Q: The target is valine–tRNA ligase from Gammaproteobacteria, possibly just one domain of it: MADLIDKEAELARLAKEVAKLDKDISLAEGKLNNPKFTDKAPAEIIAKEQEKLAQAQQAKEKLLQHKVRIETL

The starting binder is a nanobody, numbered sequentially along its chain: QVQLVESGGGLVQAGGSLRLSCAASGSISSIALAGWYRQAPGKQRELVATIDDDGSTYYADSVKGRFTISRDNAKNTVYLQMNSLKPEDTAVYYCRHIPLFDDDGGDYWGQGTQVTVSS

In silico complex, binder last:
Amino acid sequence: MADLIDKEAELARLAKEVAKLDKDISLAEGKLNNPKFTDKAPAEIIAKEQEKLAQAQQAKEKLLQHKVRIETL
Amino acid sequence: QVQLVESGGGLVQAGGSLRLSCAASGSISSIALAGWYRQAPGKQRELVATIDDDGSTYYADSVKGRFTISRDNAKNTVYLQMNSLKPEDTAVYYCRHIPLFDDDGGDYWGQGTQVTVSS
């Protein structure tokens, strides 16, 4: 009983975290796919955006792995 | 359509300070990059400073340590604080906004404000 309740709460928390990361990924991709941004932004700003995208994608992958483990237990 | 209006330019002695403002007619929260450019007579327009939607900044080497860019989303305004001004800072200063999602050439410029630094 307690384990089932904790499982559902944890899955809801993970879903919220994944949704936030999906927004972060979408924003970073929007900037990096905008030629006016990529042609005109300083290289330091472009590099920061590329790193933000990579970090958000990596964090999402880890959360999805965690979600699968919880679902299959 | 977003319209940009610069203000705060003028005549100032070397070593002085000015604060430029760039007021937008709409929300600036969807702007991917805001920036200040300048153009001195007979020279090409050059980038001075930028601030992105995260608040991350970039400065040209010629202004690092003297100029600070900032934004106030509640006032839809981007600022350039210019300290320790030099005669070589004399130029027309333009603000520019690059929208996050505007694919139809939504690159916005202000009309410019003159900054003159006397020796």

A: Every structure and outcome here is a computed prediction, and nothing has been measured.

Q: Does F to Y at binder position 101 strengthen predicted binding?

A: No, predicted binding gets weaker. F101, in CDR3, rests against the target's G30, whereas the tyrosine design has no reliable pose. The added hydroxyl may fit poorly so close to the target's backbone.

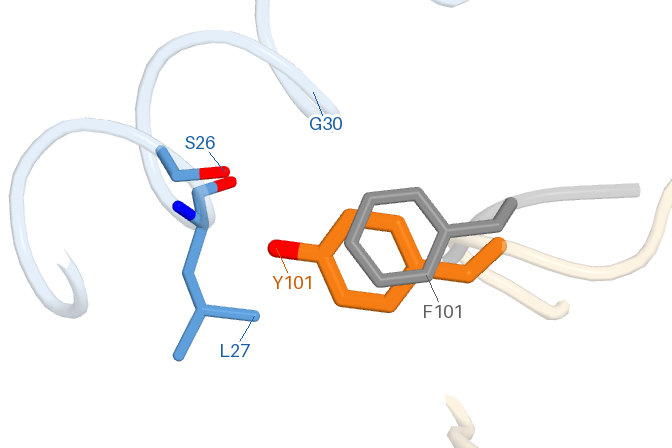
F to Y at position 101, overlaid on the earlier pose near target S26, L27 and G30, with the old side chain gray, the new one orange and target residues blue. Here and below, any dashes link polar atoms that lie close in one sampled model; some don't hold up in repeat predictions, and the text doesn't count them.

Q: Is G to I at position 105 expected to increase affinity?

A: No, a decrease is expected. G105 only grazes the target's K36, and with isoleucine the complex becomes uncertain. Perhaps CDR3 needs glycine's flexibility here.

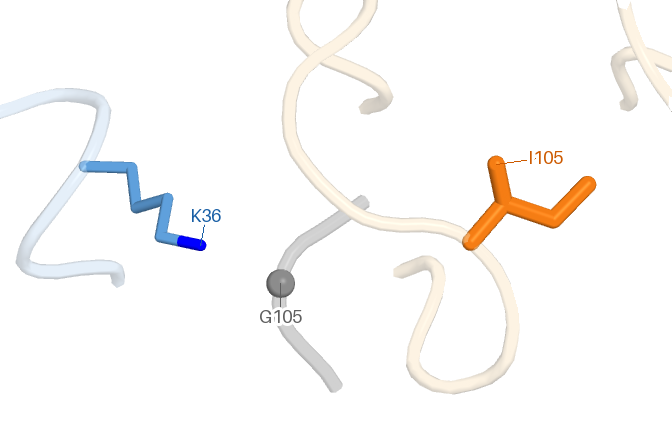
G to I at position 105, overlaid on the earlier pose near target K36.

Q: Would D to Y at position 54, with T to F at position 57, be a gain or a loss?

A: A predicted loss. In CDR2, D54 forms salt bridges with the target's K48 and K52, while T57 just brushes its I45. The new design has no convincing placement. Losing the acid is a plausible cause, but the mutations cannot be judged separately.

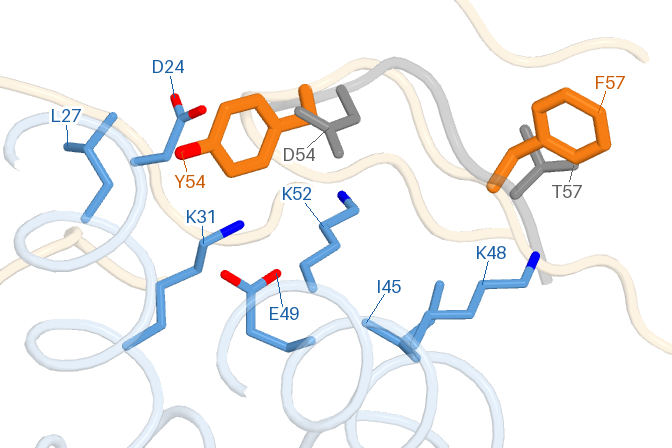
D to Y at position 54 and T to F at position 57, with target residues including I45, K48 and K52.

Q: Does S to D at position 56 strengthen binding in the model?

A: No, modelled binding weakens. S56 lies against the target's K48 and hydrogen-bonds to it. Aspartate might seem a natural partner for lysine, yet no dependable pose emerges. Another charge beside the binder's D52 and D54 may be unwelcome.

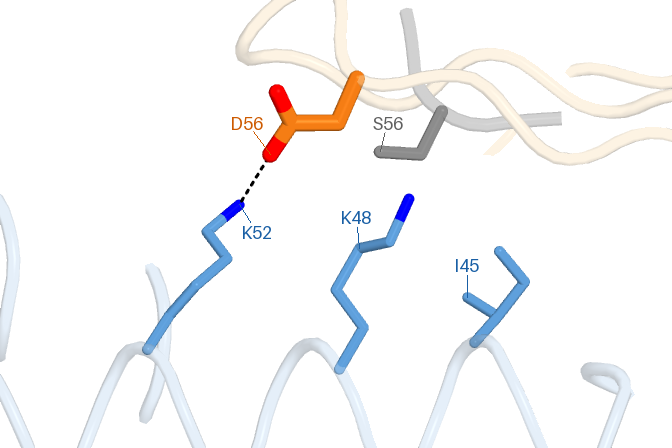
S to D at position 56, with target I45, K48 and K52.

Q: Is S to F at position 56, with R to S at position 96, expected to increase affinity?

A: Yes, an increase is expected, and this design becomes the running best. F56 gives up the hydrogen bond but packs against the target's I45 and K48. In CDR3, R96 puts a positive charge beside the target's K40, whereas S96 hydrogen-bonds to that lysine. The binder's W109 also reaches K40, while its L47 leaves target P42 and its P99 loses a backbone hydrogen bond to target N34. Better packing and relieved repulsion could both contribute.

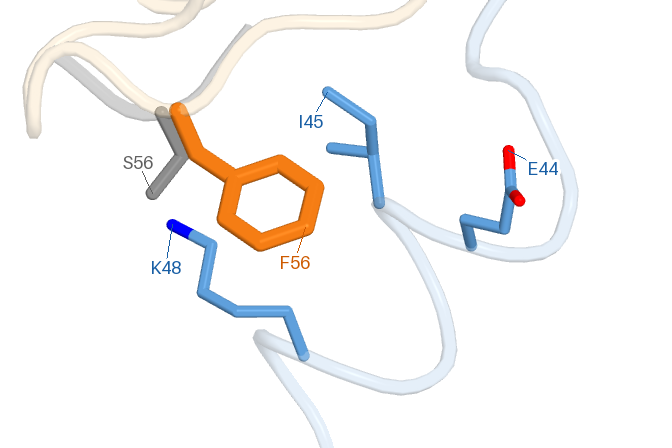
S to F at position 56, with target E44, I45 and K48.

Q: Would Y to G at position 58, with D to P at position 102, be a gain or a loss?

A: A loss, by prediction. Y58 in CDR2 covers the target's P42 and E44, while glycine hardly reaches E44. D102 in CDR3 touches the target's N34 and pairs with its K36, while proline makes no lasting contact. Either subtraction could be responsible.

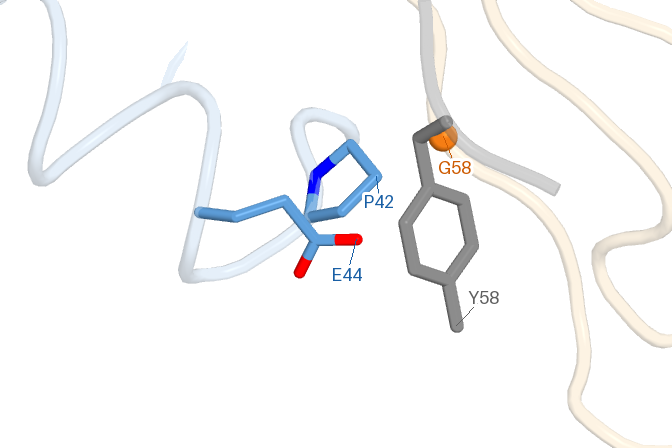
Y to G at position 58, with target P42 and E44.

Q: Does Y to F at position 58 alone strengthen predicted binding?

A: No, predicted binding stays about the same, so the running best keeps tyrosine. Phenylalanine still sits on the target's P42 and E44 and also touches its I45. The ring seems to do the work, with the hydroxyl dispensable.

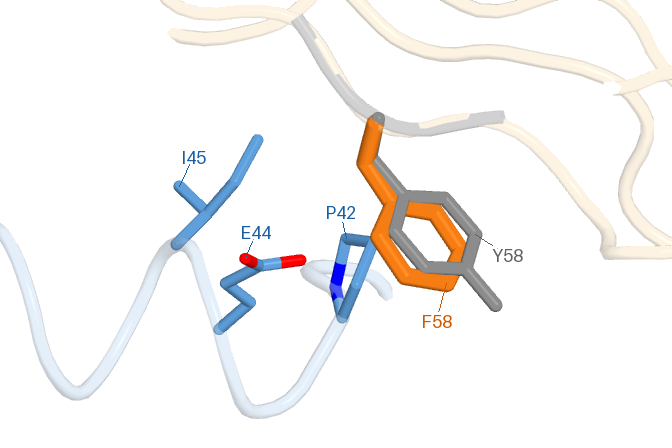
Y to F at position 58, with target P42, E44 and I45.

Q: Is D to E at position 103, with D to Q at position 104, expected to increase affinity?

A: No, no real change is expected, and neither mutation is kept. In CDR3, D103 forms a salt bridge with the target's K36, and D104 skims it. Neither replacement holds a steady contact, so this bridge appears expendable, perhaps because the binder's D102 also pairs with K36.

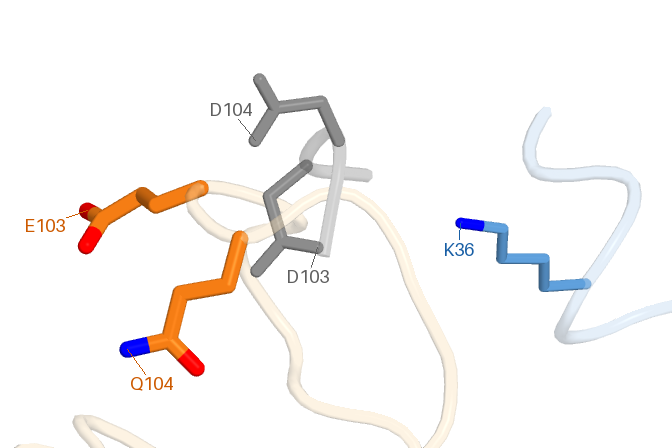
D to E at position 103 and D to Q at position 104, with target K36.

Q: Would D to W at position 107 be a gain or a loss?

A: A large predicted loss. D107, in CDR3, only lightly touches the target's K36 and K40, yet the tryptophan design cannot be placed with confidence. Such faint contacts explain little, though a negative charge near these lysines may matter.

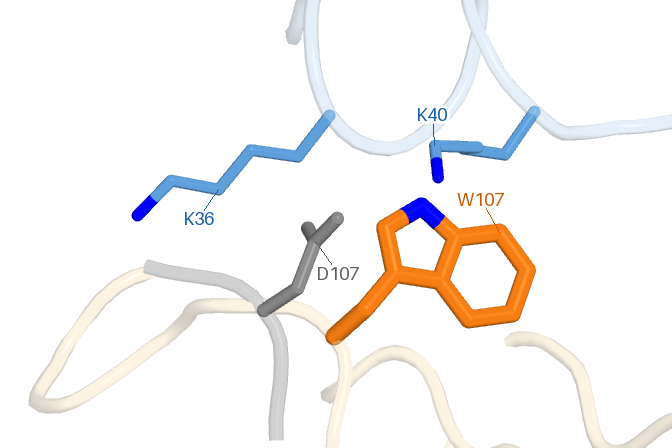
D to W at position 107, with target K36 and K40.

Q: Does D to F at position 52, with D to Q at position 102, strengthen modelled binding?

A: No, modelled binding gets much weaker, and the pose becomes unreliable. D52 in CDR2 pairs with the target's K48, despite sitting near its acidic E49. D102 touches the target's N34 and pairs with its K36. Removing both charges probably costs attraction, though the blame cannot be divided.

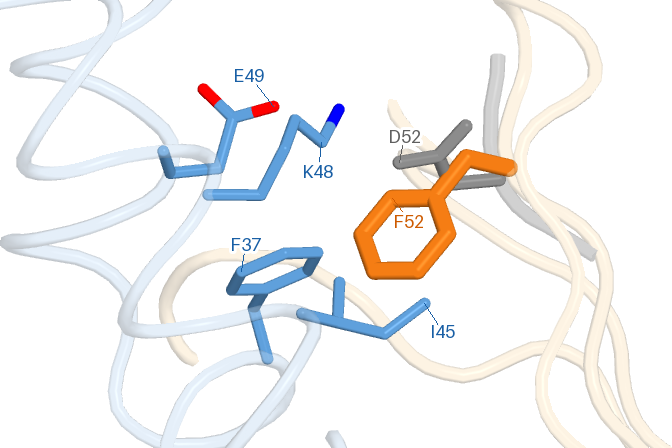
D to F at position 52, overlaid on the earlier pose near target F37, I45, K48 and E49.

Q: Is I to L at position 98 expected to increase affinity?

A: Yes, an increase is expected, and leucine joins the running best. In CDR3, I98 packs against the target's K36, F37 and K40, and L98 retains K36 and F37. The binder's D107 now settles against K40, while its W109 leaves K40 and its L33 leaves F37. Leucine's different branching may make room for D107, but the contacts give no clear explanation.

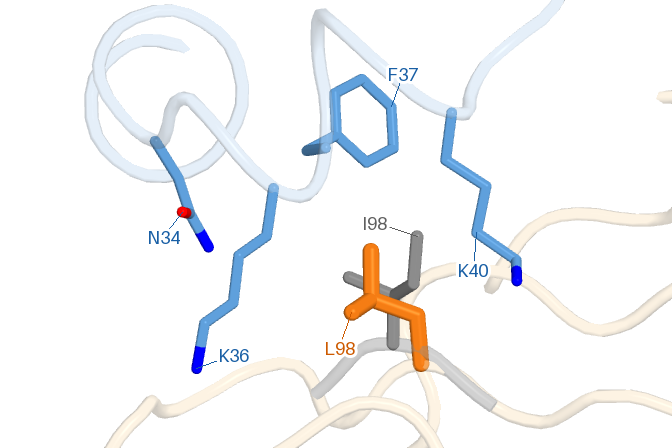
I to L at position 98, with target N34, K36, F37 and K40.

Q: Would D to Q at position 107 be a gain or a loss?

A: A large loss in the prediction. D107 now forms a salt bridge with the target's K40. Glutamine still touches that lysine but cannot make the bridge, and the hydrogen bond from the binder's S96 to K40 disappears too. Polarity without charge seems insufficient.

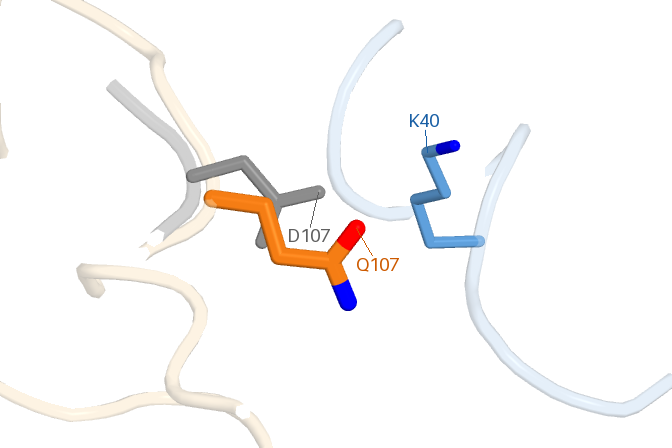
D to Q at position 107, with target K40.

Q: Does D to Y at that position strengthen predicted binding?

A: No, predicted binding gets far weaker. Tyrosine lies against the target's K40, but the salt bridge and the binder's S96 hydrogen bond are both lost. The binder's L33 shifts from target K40 to F37, and its A32 leaves F37. Tryptophan, glutamine and tyrosine all lack aspartate's charge, the likeliest common cause.

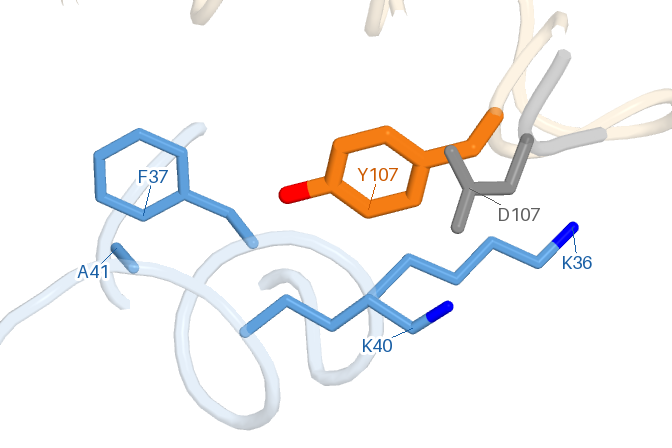
D to Y at position 107, with target K36, F37, K40 and A41.

Q: Is A to W at position 32 expected to increase affinity?

A: No, a decrease is expected. A32, in CDR1, touches the target's F37, and tryptophan extends to its K31 and N34 as well. The binder's D102 regains a salt bridge to target K36 and its D53 moves away from target E49, but its L100 loses contact with K31. The bulky ring may displace useful packing despite touching more of the target.

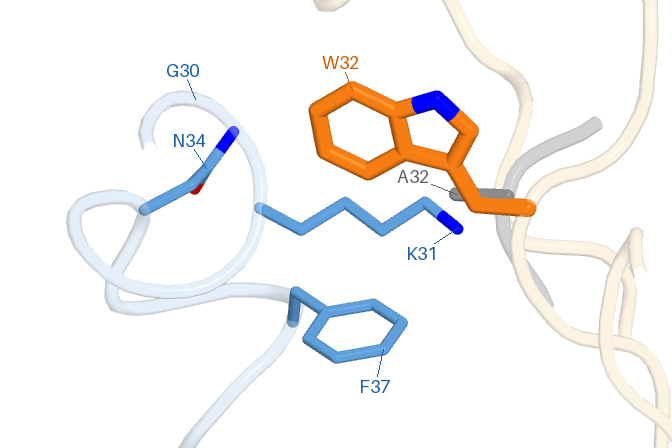
A to W at position 32, with target G30, K31, N34 and F37.

Q: Would T to M at position 50 be a gain or a loss?

A: A predicted gain, so methionine is carried into the running best. T50, in CDR2, touches the target's P42, whereas M50 reaches its K40 and I45. The binder's L33 returns to target F37, and its D102 pairs with target K36. The longer, flexible side chain probably fills the space between isoleucine and the lysine's hydrocarbon stem better.

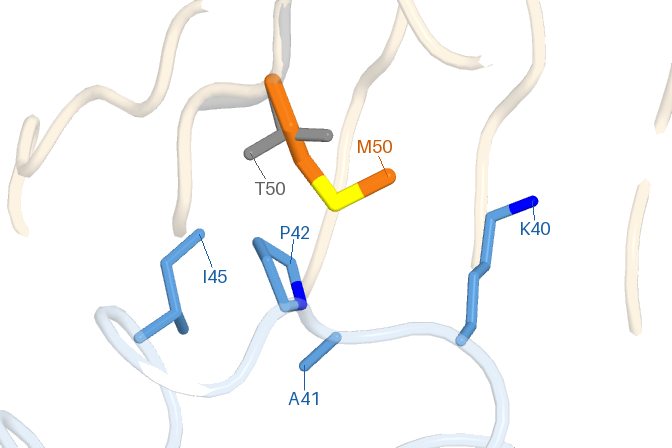
T to M at position 50, with target K40, A41, P42 and I45.

Q: Does L to F at position 33, with D to W at position 54, strengthen binding in the model?

A: No, modelled binding is much weaker, with no trustworthy pose. L33, in CDR1, nestles among the target's F37, K40, A41 and I45, where a ring may not fit. D54 bridges to the target's K48 and K52, although its E49 is close, and tryptophan cannot replace that charge. Either mutation could account for the drop.

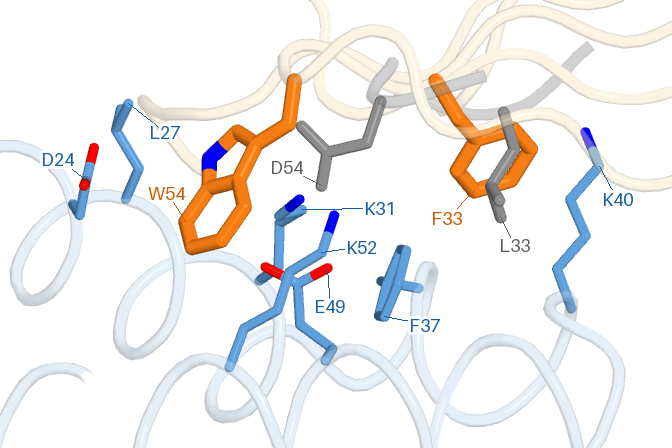
L to F at position 33 and D to W at position 54, with target residues including F37, K40, E49 and K52.

Q: Is F to N at position 56, with L to M at position 98, expected to increase affinity?

A: No, a decrease is expected. F56 spans the target's E44, I45 and K48, while asparagine keeps only K48. M98 touches the target's K36, F37 and K40, just as L98 now does. The binder's D52 and D54 lose their bridges to K48 and its L47 leaves target P42, though D54 packs against target K52. This points toward position 56, without clearing methionine.

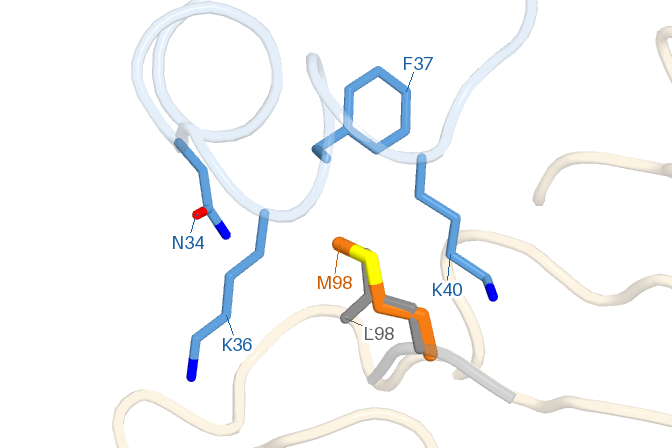
L to M at position 98, with target N34, K36, F37 and K40.

Q: Which design is best overall?

A: The one combining T to M at position 50, S to F at 56, R to S at 96 and I to L at 98. It is predicted to bind far better than the start, with a confidently modelled interface: QVQLVESGGGLVQAGGSLRLSCAASGSISSIALAGWYRQAPGKQRELVAMIDDDGFTYYADSVKGRFTISRDNAKNTVYLQMNSLKPEDTAVYYCSHLPLFDDDGGDYWGQGTQVTVSS

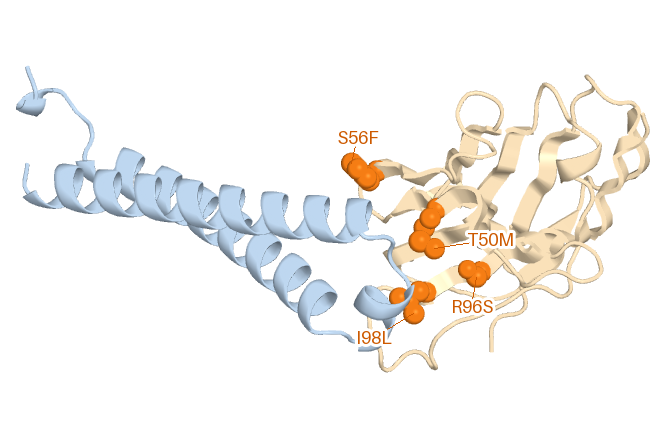
The final complex, with the target pale blue, the binder pale orange and the side chains that differ from the start as orange spheres.

Q: What does this target want from a binder?

A: The predictions favor hydrophobic packing over the target's F37, A41, P42 and I45, ringed by acids that meet its lysines. On the binder, that means a small residue at 32, leucines at 33 and 98, methionine at 50 and aromatic rings at 56 and 58, where tyrosine and phenylalanine do about equally well.

The clearest charge preference is aspartate at 107, facing target K40, with serine at 96 in place of a positive residue. The binder's D52 and D54 meet target K48, D54 also meets K52, and D102 meets K36, although these acids are only changed alongside other mutations. The binder's D53 pairs with target K31 but is untested.

The predictions argue against neutralizing 107, placing an acid at 56, enlarging 32 or 105, and adding a hydroxyl at 101. They favor a close fit that preserves the key salt bridges over extra bulk.